Designing a minibinder against a Streptomyces terpene synthase family protein

The target is a terpene synthase family protein from Streptomyces, possibly a single domain of it.

Target sequence: MPVNDLGISSPGRIHPRVDQIGSRLEVWAVRTGLAGGAVQRARLRAAGFHRMAARMIPDAPAADVERLAQWITVLFHFDDEQDEGPMGRSETVVSDTYAALTAVIEGRPPHTRRASPPVITAVAGLWPATAFGMSQEWRHRFRDHLHRHRDAFLTQIAHRPHGTAPTAPHLTPEAASRCCSPST

Starting binder: MSEEEIKELEKAIKKVKKKKKEIKKTGKYPDIAYEFLQAMFGFAFDKKTRKKLGISEEEMKKTLSKSYVKARLENLEYQEKELKKELKKEKKKK

Folding the sequences together gives this model.
Amino acid sequence: MPVNDLGISSPGRIHPRVDQIGSRLEVWAVRTGLAGGAVQRARLRAAGFHRMAARMIPDAPAADVERLAQWITVLFHFDDEQDEGPMGRSETVVSDTYAALTAVIEGRPPHTRRASPPVITAVAGLWPATAFGMSQEWRHRFRDHLHRHRDAFLTQIAHRPHGTAPTAPHLTPEAASRCCSPST
Amino acid sequence: MSEEEIKELEKAIKKVKKKKKEIKKTGKYPDIAYEFLQAMFGFAFDKKTRKKLGISEEEMKKTLSKSYVKARLENLEYQEKELKKELKKEKKKK
């Protein structure tokens, strides 16, 4: 069992407004589209990301705990997408999603031709308060971490049997050269 | 119909149990989000928050890194209990 030697995550220490934060988190997740149905809302409540945030920073202002809980919700949304969604299977979807996220954090409109995926909406709403007063060096580091996160998705796809099999034996006979090569 | 909800809940419980086992075995947070959360903690919030907590960005990262596995395991235990409650409720619908 973990030993609490830091006092930050002491047993029994939790932000006193944790239940209000949880209610507000659910409203936010519905509004952004991250929790679109009754089962998804039940899973969000059971996930307890508001409790996780409240135990990690129990002495912070409630708004900061709420913002941390929202970020935890976003980041573990990617965990679900890796297992069950198109971002775990399509390099194009990964590239498009992270291009849109990069645009948001750089202050540019994301390039979407239709309704943004819920995660883009969520990050767009979170970013102004998150980045307020932060240095350009911090913004650069955030973008670098975002891009490492993208690269991890791409690596996972490349190592899945289905992620590489359809494209692997493209003899498209660059080597055979005669049927599909420019020199043919 | 609650049959698809039951299957989704059972799948979610299985996933939580698997993550608990992975973390207990390795002593590390195996999700890719861990590095992202470490980078963002303490600085994802404004300067007032850091001043109020009385710690630097680097101290925040160290503290959260050491405590994160414990907090995550406690969270996963909570998730499993709540999902099992919901599963019971769905199976008992009148």

Every structure and binding outcome described here is computed, not measured.

The first candidate changes binder Phe36 to Asp, Gln38 to Ile, Glu74 to Asp and Glu82 to Gln. Predicted binding goes up, and this becomes the parent, the design on which further mutations are made. Phe36 lay against target Leu75, Phe142, His145 and Leu146, whereas Asp keeps only His145. The other three positions change little in their contacts. The binder shifts on the target, but the contacts do not explain the gain.

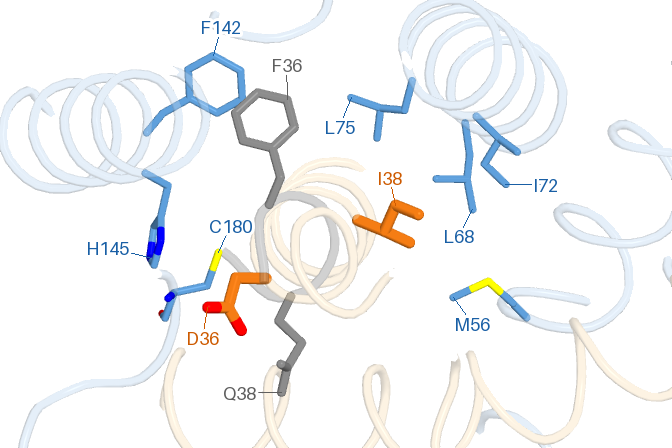
Phe36 to Asp and Gln38 to Ile near target Leu75, Phe142 and His145, with old side chains gray, new ones orange and target residues blue. Each close-up shows one of several predicted models, with close polar atoms joined by dashes; only those that persist from model to model count as bonds in the text.

The model places Ala44 to Ser, Arg72 to Glu and Leu83 to Val below the parent, so they are dropped. Arg72 rested on target Met52 and Phe76, while the shorter Glu only grazes Met52. Val83 leaves target Ala46 as the binder moves. Lost packing at both sites is a plausible cause.

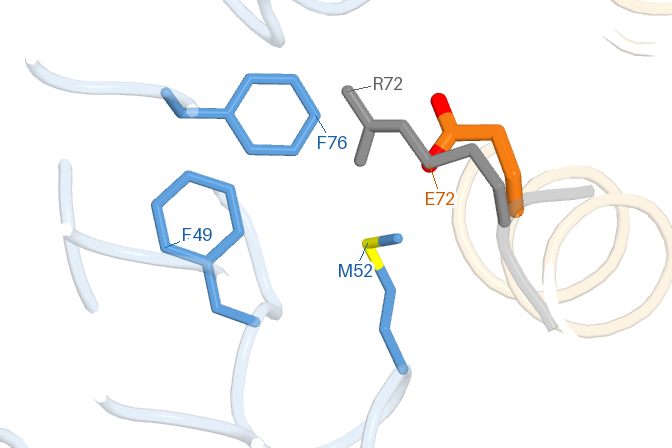
Arg72 to Glu, with target Phe49, Met52 and Phe76.

Next come Tyr34 to Trp, Glu59 to Leu and Gln79 to Glu. The predicted verdict is an impaired binder, and the parent stays. Only position 79 holds steady contacts, and Glu adds target Ala46 to Ala47. However, the binder shifts, and its Arg72 and Tyr78 lose target Met52 and Gly48, which may outweigh that addition.

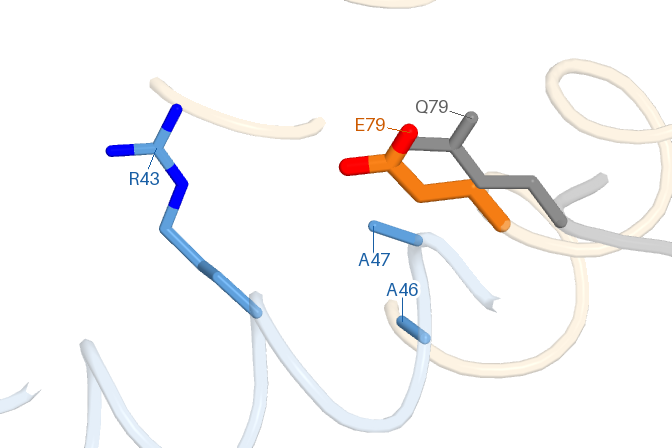
Gln79 to Glu, with target Arg43, Ala46 and Ala47.

Were the parent to take on Asp31 to Glu, Phe41 to Tyr and Asp46 to Asn, the expected result would be a loss of binding, so it is left unchanged. Tyr41 keeps target Leu68 and adds Trp71, while the other two make little or no contact. The new hydroxyl may be poorly suited to such nonpolar neighbors.

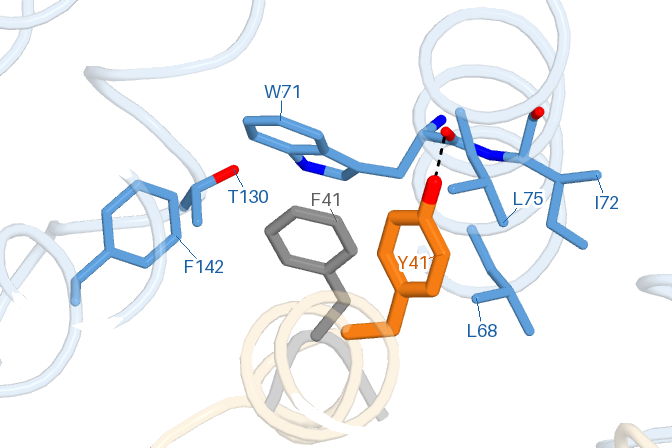
Phe41 to Tyr, with target Leu68, Trp71 and Phe142.

Consider Tyr34 to Gly, Phe41 to Ile and Phe45 to Arg. Predicted affinity is about the same, and the parent is retained. Ile41 extends from target Leu68 to Trp71 and Phe142. Arg45, previously without a steady partner, meets target Asp64 and hydrogen bonds to the backbone of Ala129 and Thr130, but lies near the positive Arg67. Gains and repulsion may cancel.

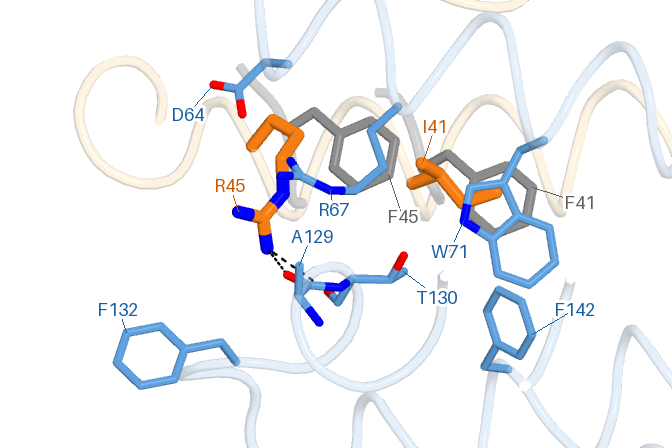
Phe45 to Arg and Phe41 to Ile, with target Asp64, Arg67, Trp71 and Phe142.

If the binder receives Lys11 to Arg, Met40 to Glu and Asn75 to Gln, it is predicted to bind far more strongly, and all three are carried forward. Met40 had no steady contact. Glu40 forms a salt bridge with target Arg141 and hydrogen bonds to Trp138 and His145, a cluster well suited to a carboxylate. Gln75 keeps target Met52 and the backbone bond to Ala47, losing the bond to Gly48 but adding Phe49. The shift also brings binder Tyr34 onto target Leu75, Phe76 and His149. Glu40 is an attractive explanation, though it is not tested alone.

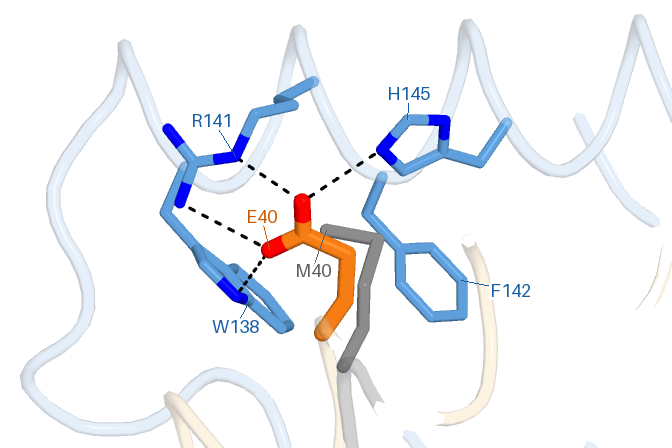
Met40 to Glu, with target Trp138, Arg141 and His145.

With Ala12 to Leu, Ala33 to Pro and Phe45 to Ile, computed binding rises, giving a new parent. Leu12 reaches target Arg43, and Pro33 settles against Arg148 and His149, where alanine offered little. Ile45 retains target Arg67 and Leu68, trading Trp71 and Thr130 for Asp64. The added packing at 12 and 33 may be what helps.

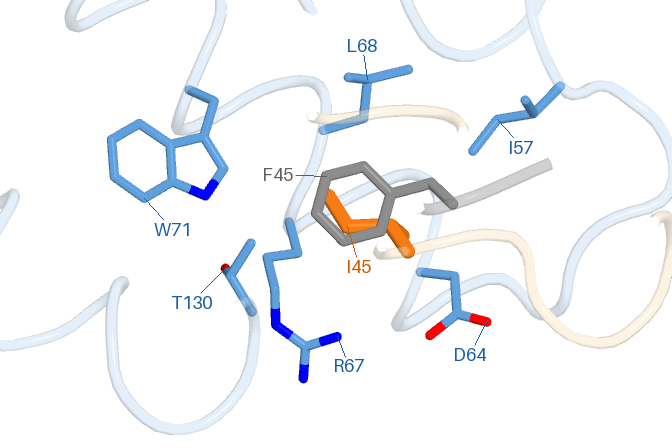
Phe45 to Ile, with target Asp64, Arg67, Leu68 and Trp71.

Arg11 to Tyr, Ser67 to Trp and Gln75 to Phe rank far below the parent in the prediction and are discarded. Tyr11 cannot keep the salt bridge to target Glu84, and Phe75 cannot donate the hydrogen bond to the backbone of target Ala47. Trp67 gains target Asn4 and Pro11, but aromatic bulk apparently does not repay the lost polar pairings.

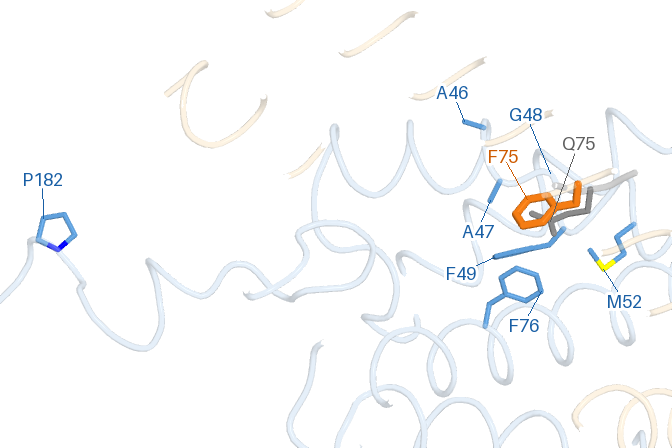
Gln75 to Phe, with target Ala47, Phe49, Met52 and Phe76.

For Phe41 to Met, Lys48 to Tyr, Ser67 to Tyr and Gln79 to Phe, the modelled verdict is an equivalent binder, and the parent stands. Met41 adds target Leu75 to Trp71 and Phe142, and the three new rings each gain some packing. Meanwhile binder Ile38 loses target Ile72, and binder Phe43 loses target Trp138, perhaps evening the balance.

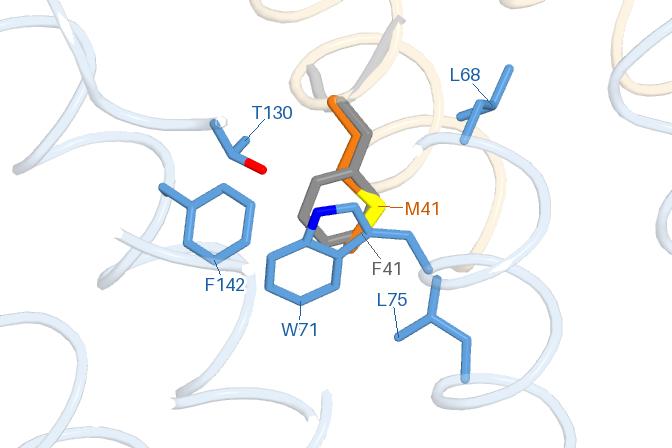
Phe41 to Met, with target Trp71, Leu75 and Phe142.

Introducing Phe43 to His, Lys48 to Asp and Arg50 to Met would bring a predicted loss of binding, so none is kept. Phe43 covered target Met134 and Trp138, which the smaller, more polar His only brushes. Asp48 gives up target Pro61, and Met50 finds no partner. Reduced nonpolar contact probably contributes.

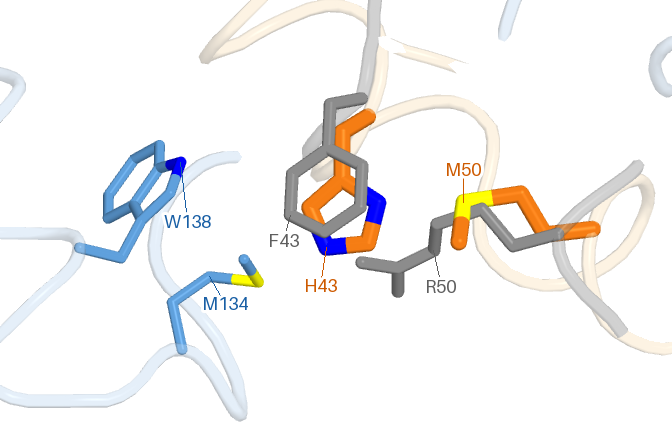
Phe43 to His and Arg50 to Met, with target Met134 and Trp138.

Now take Ile32 to Val, Ile38 to Ser and Leu64 to Tyr. Expected affinity is lowered, and the parent remains. Ile38 sat among target Met56, Ile72, Leu75 and Phe76, a hydrophobic patch that small, polar Ser nearly abandons. Val32 keeps target His149 but loses Ala152. Tyr64 reaches target Ile8, apparently without compensating.

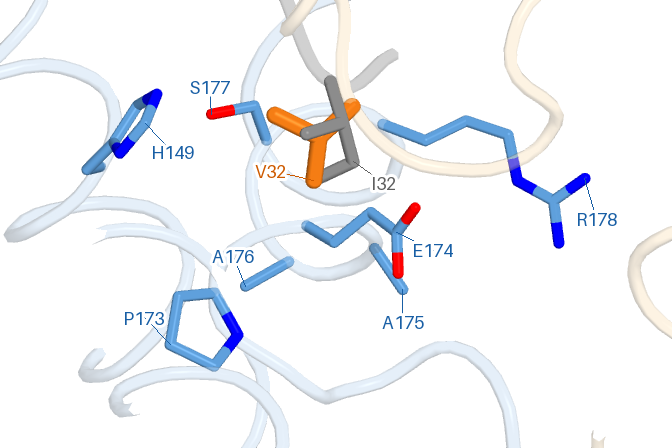
Ile32 to Val, with target His149 and the stretch from Pro173 to Arg178.

Given Tyr29 to Phe, Phe41 to Lys and Leu64 to Met, the binder is predicted to hold less strongly, and the candidate is set aside. Lys41 leaves target Trp71 and Phe142 to hydrogen bond with the backbone of Ala129, Thr130 and Phe132. Phe29 gains target Met52, but the binder moves and sheds other contacts. A charge seems a poor replacement for nonpolar packing at 41.

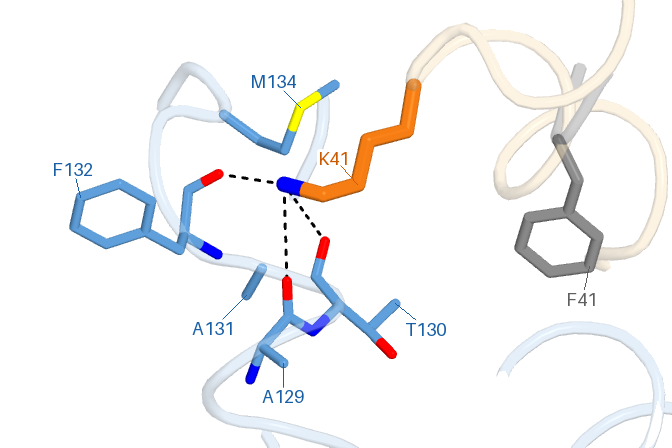
Phe41 to Lys, with the old binder overlaid on the new pose, near target Ala129, Thr130 and Phe132.

With Arg11 to Tyr, Leu53 to Phe and Gln79 to Leu, predicted binding falls steeply, and the parent is kept. Tyr11 loses target Glu84 entirely, Leu79 leaves target Ala46 and Ala47, and Phe53 picks up target Leu6. In the shifted complex, binder Glu5 and Lys15 lose their salt bridges to target Arg43 and Glu84. Both candidates with Tyr11 fare much worse, which casts suspicion on it without isolating it.

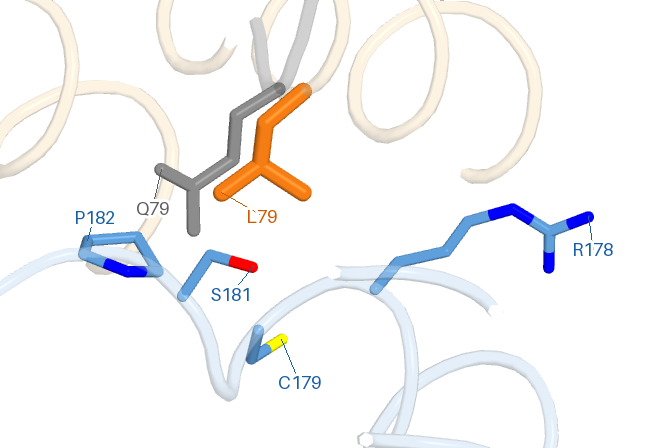
Gln79 to Leu, with the old binder overlaid on the new pose, near target Arg178 and Ser181.

The computation puts Leu9 to Asp, Tyr34 to Met, Asp74 to Trp and Gln82 to Asp far below the parent, and they go no further. Met34 preserves much of the packing but loses target His149 and the hydrogen bond to Asp79. Trp74 forfeits the salt bridge to target Arg55, and Asp82 loses target Ala46. Binder Glu5 and Lys15 again lose salt bridges, so the damage is probably shared.

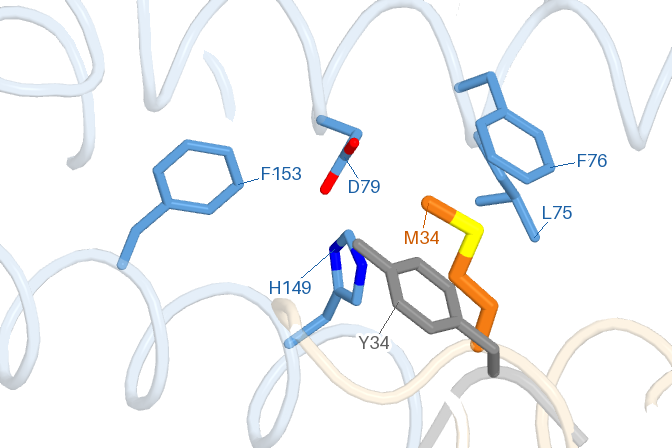
Tyr34 to Met, with target Leu75, Phe76, Asp79 and His149.

Another candidate combines Asp36 to Phe, Glu40 to Met, Ile45 to Phe and Gln79 to Met. The predicted verdict is a weaker binder, leaving the parent in place. Phe36 regains target Leu75 and Leu146 but sacrifices a salt bridge that Asp has by now formed with Arg148. Met40 exchanges its whole polar network for target Trp71, and Phe45 only skims target Ile57. This supports the value of acids facing the target's Arg141 and Arg148.

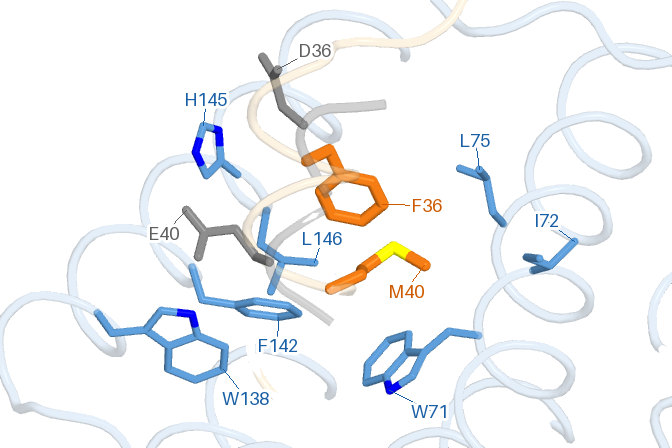
Glu40 to Met and Asp36 to Phe, with target Trp71, Leu75, Trp138 and His145.

Were Lys61 to Glu, Thr63 to Ile and Gln79 to Ser adopted, computed binding would decline, so the parent continues. Glu61 removes a like-charge approach to target Arg141 but makes no salt bridge, and Ile63 loses target Val3. Ser79 keeps target Ala47 and swaps packing on Ala46 for a bond to its backbone. These changes offer no clear cause.

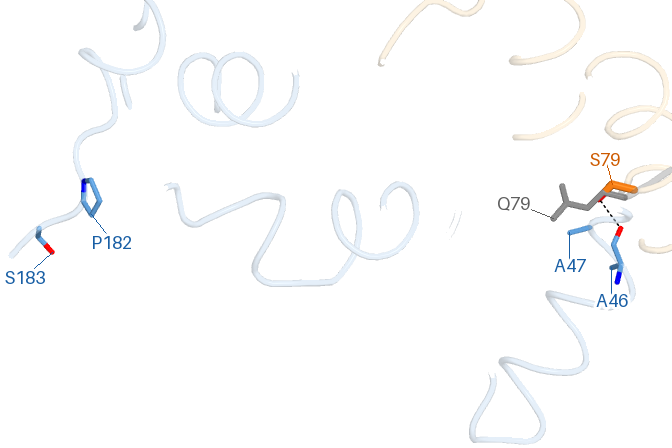
Gln79 to Ser, with target Ala46 and Ala47.

Consider Lys20 to Ile, Phe41 to Ile and Asp46 to Thr. Predicted affinity is raised, and this becomes the parent. Ile41 keeps target Trp71 and Phe142, Thr46 keeps target Ile57, and position 20 stays without a steady partner. Nearby, binder Ala44 gains target Thr130, while binder Glu40 trades its bond to target His145 for a backbone bond with Trp138. A smaller side chain at 41 may let the helix seat better, although Ile41 brought no net gain in its earlier combination.

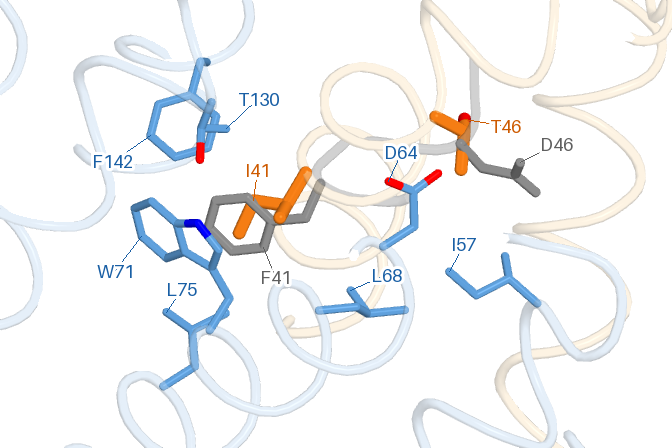
Phe41 to Ile and Asp46 to Thr, with target Ile57, Trp71 and Phe142.

If this parent takes Val16 to Ala, Lys47 to Ser and Gln79 to Ser, it is expected to bind about as strongly, and the mutations are not adopted. Positions 16 and 47 make little or no contact before or after. Ser79 again bonds to the backbone of target Ala46. Its tolerance here suggests that the earlier decline involved positions 61 or 63, though the parent differs.

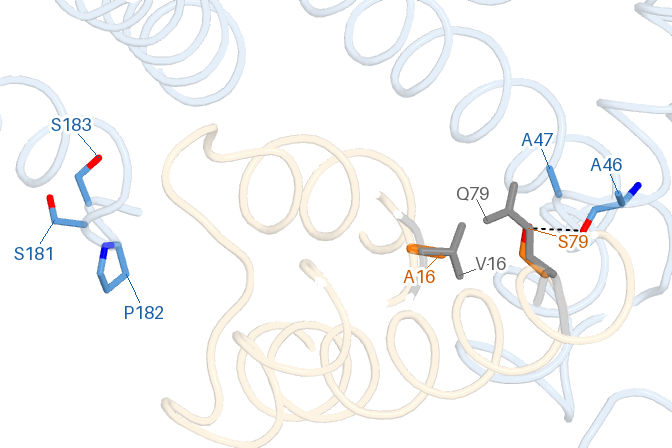
Gln79 to Ser and Val16 to Ala, with target Ala46, Ala47 and Pro182.

The best design is therefore the parent that gained Ile20, Ile41 and Thr46. It is predicted to bind far better than the start, with a confidently modelled interface.

Final binder: MSEEEIKELERLIKKVKKKIKEIKKTGKYPDIPYEDLIAEIGFAITKKTRKKLGISEEEMKKTLSKSYVKARLDQLEYQEKQLKKELKKEKKKK

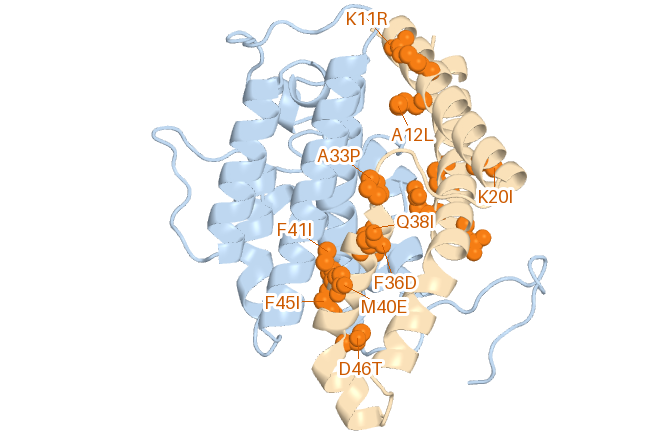
The whole final complex, with the target pale blue, the binder pale orange and side chains that differ from the start as orange spheres.

The predictions favor a nonpolar center on the binder's second helix. Ile38 covers target Met56, Ile72, Leu75 and Phe76, Ile41 meets target Trp71 and Phe142, and Phe43 covers target Met134 and Trp138. Binder Leu37 and Ile45 extend this packing, and Tyr34 combines a ring against target Phe76 with a hydrogen bond to Asp79.

Around that center they favor matched polar groups: binder Glu40 for target Arg141 and Trp138, Asp36 beside target His145, Asp74 for target Arg55, and Gln75 for the backbone of target Ala47. On the first helix, binder Glu5 and Leu12 meet target Arg43, and Lys15 pairs with target Glu84.

Since every candidate changes several residues, these preferences are inferences. The predictions argue against polar replacements at binder positions 38, 41 and 43, against Glu in place of Arg72, and against exchanging the polar partners at 11, 40, 74 and 75 for hydrophobic bulk.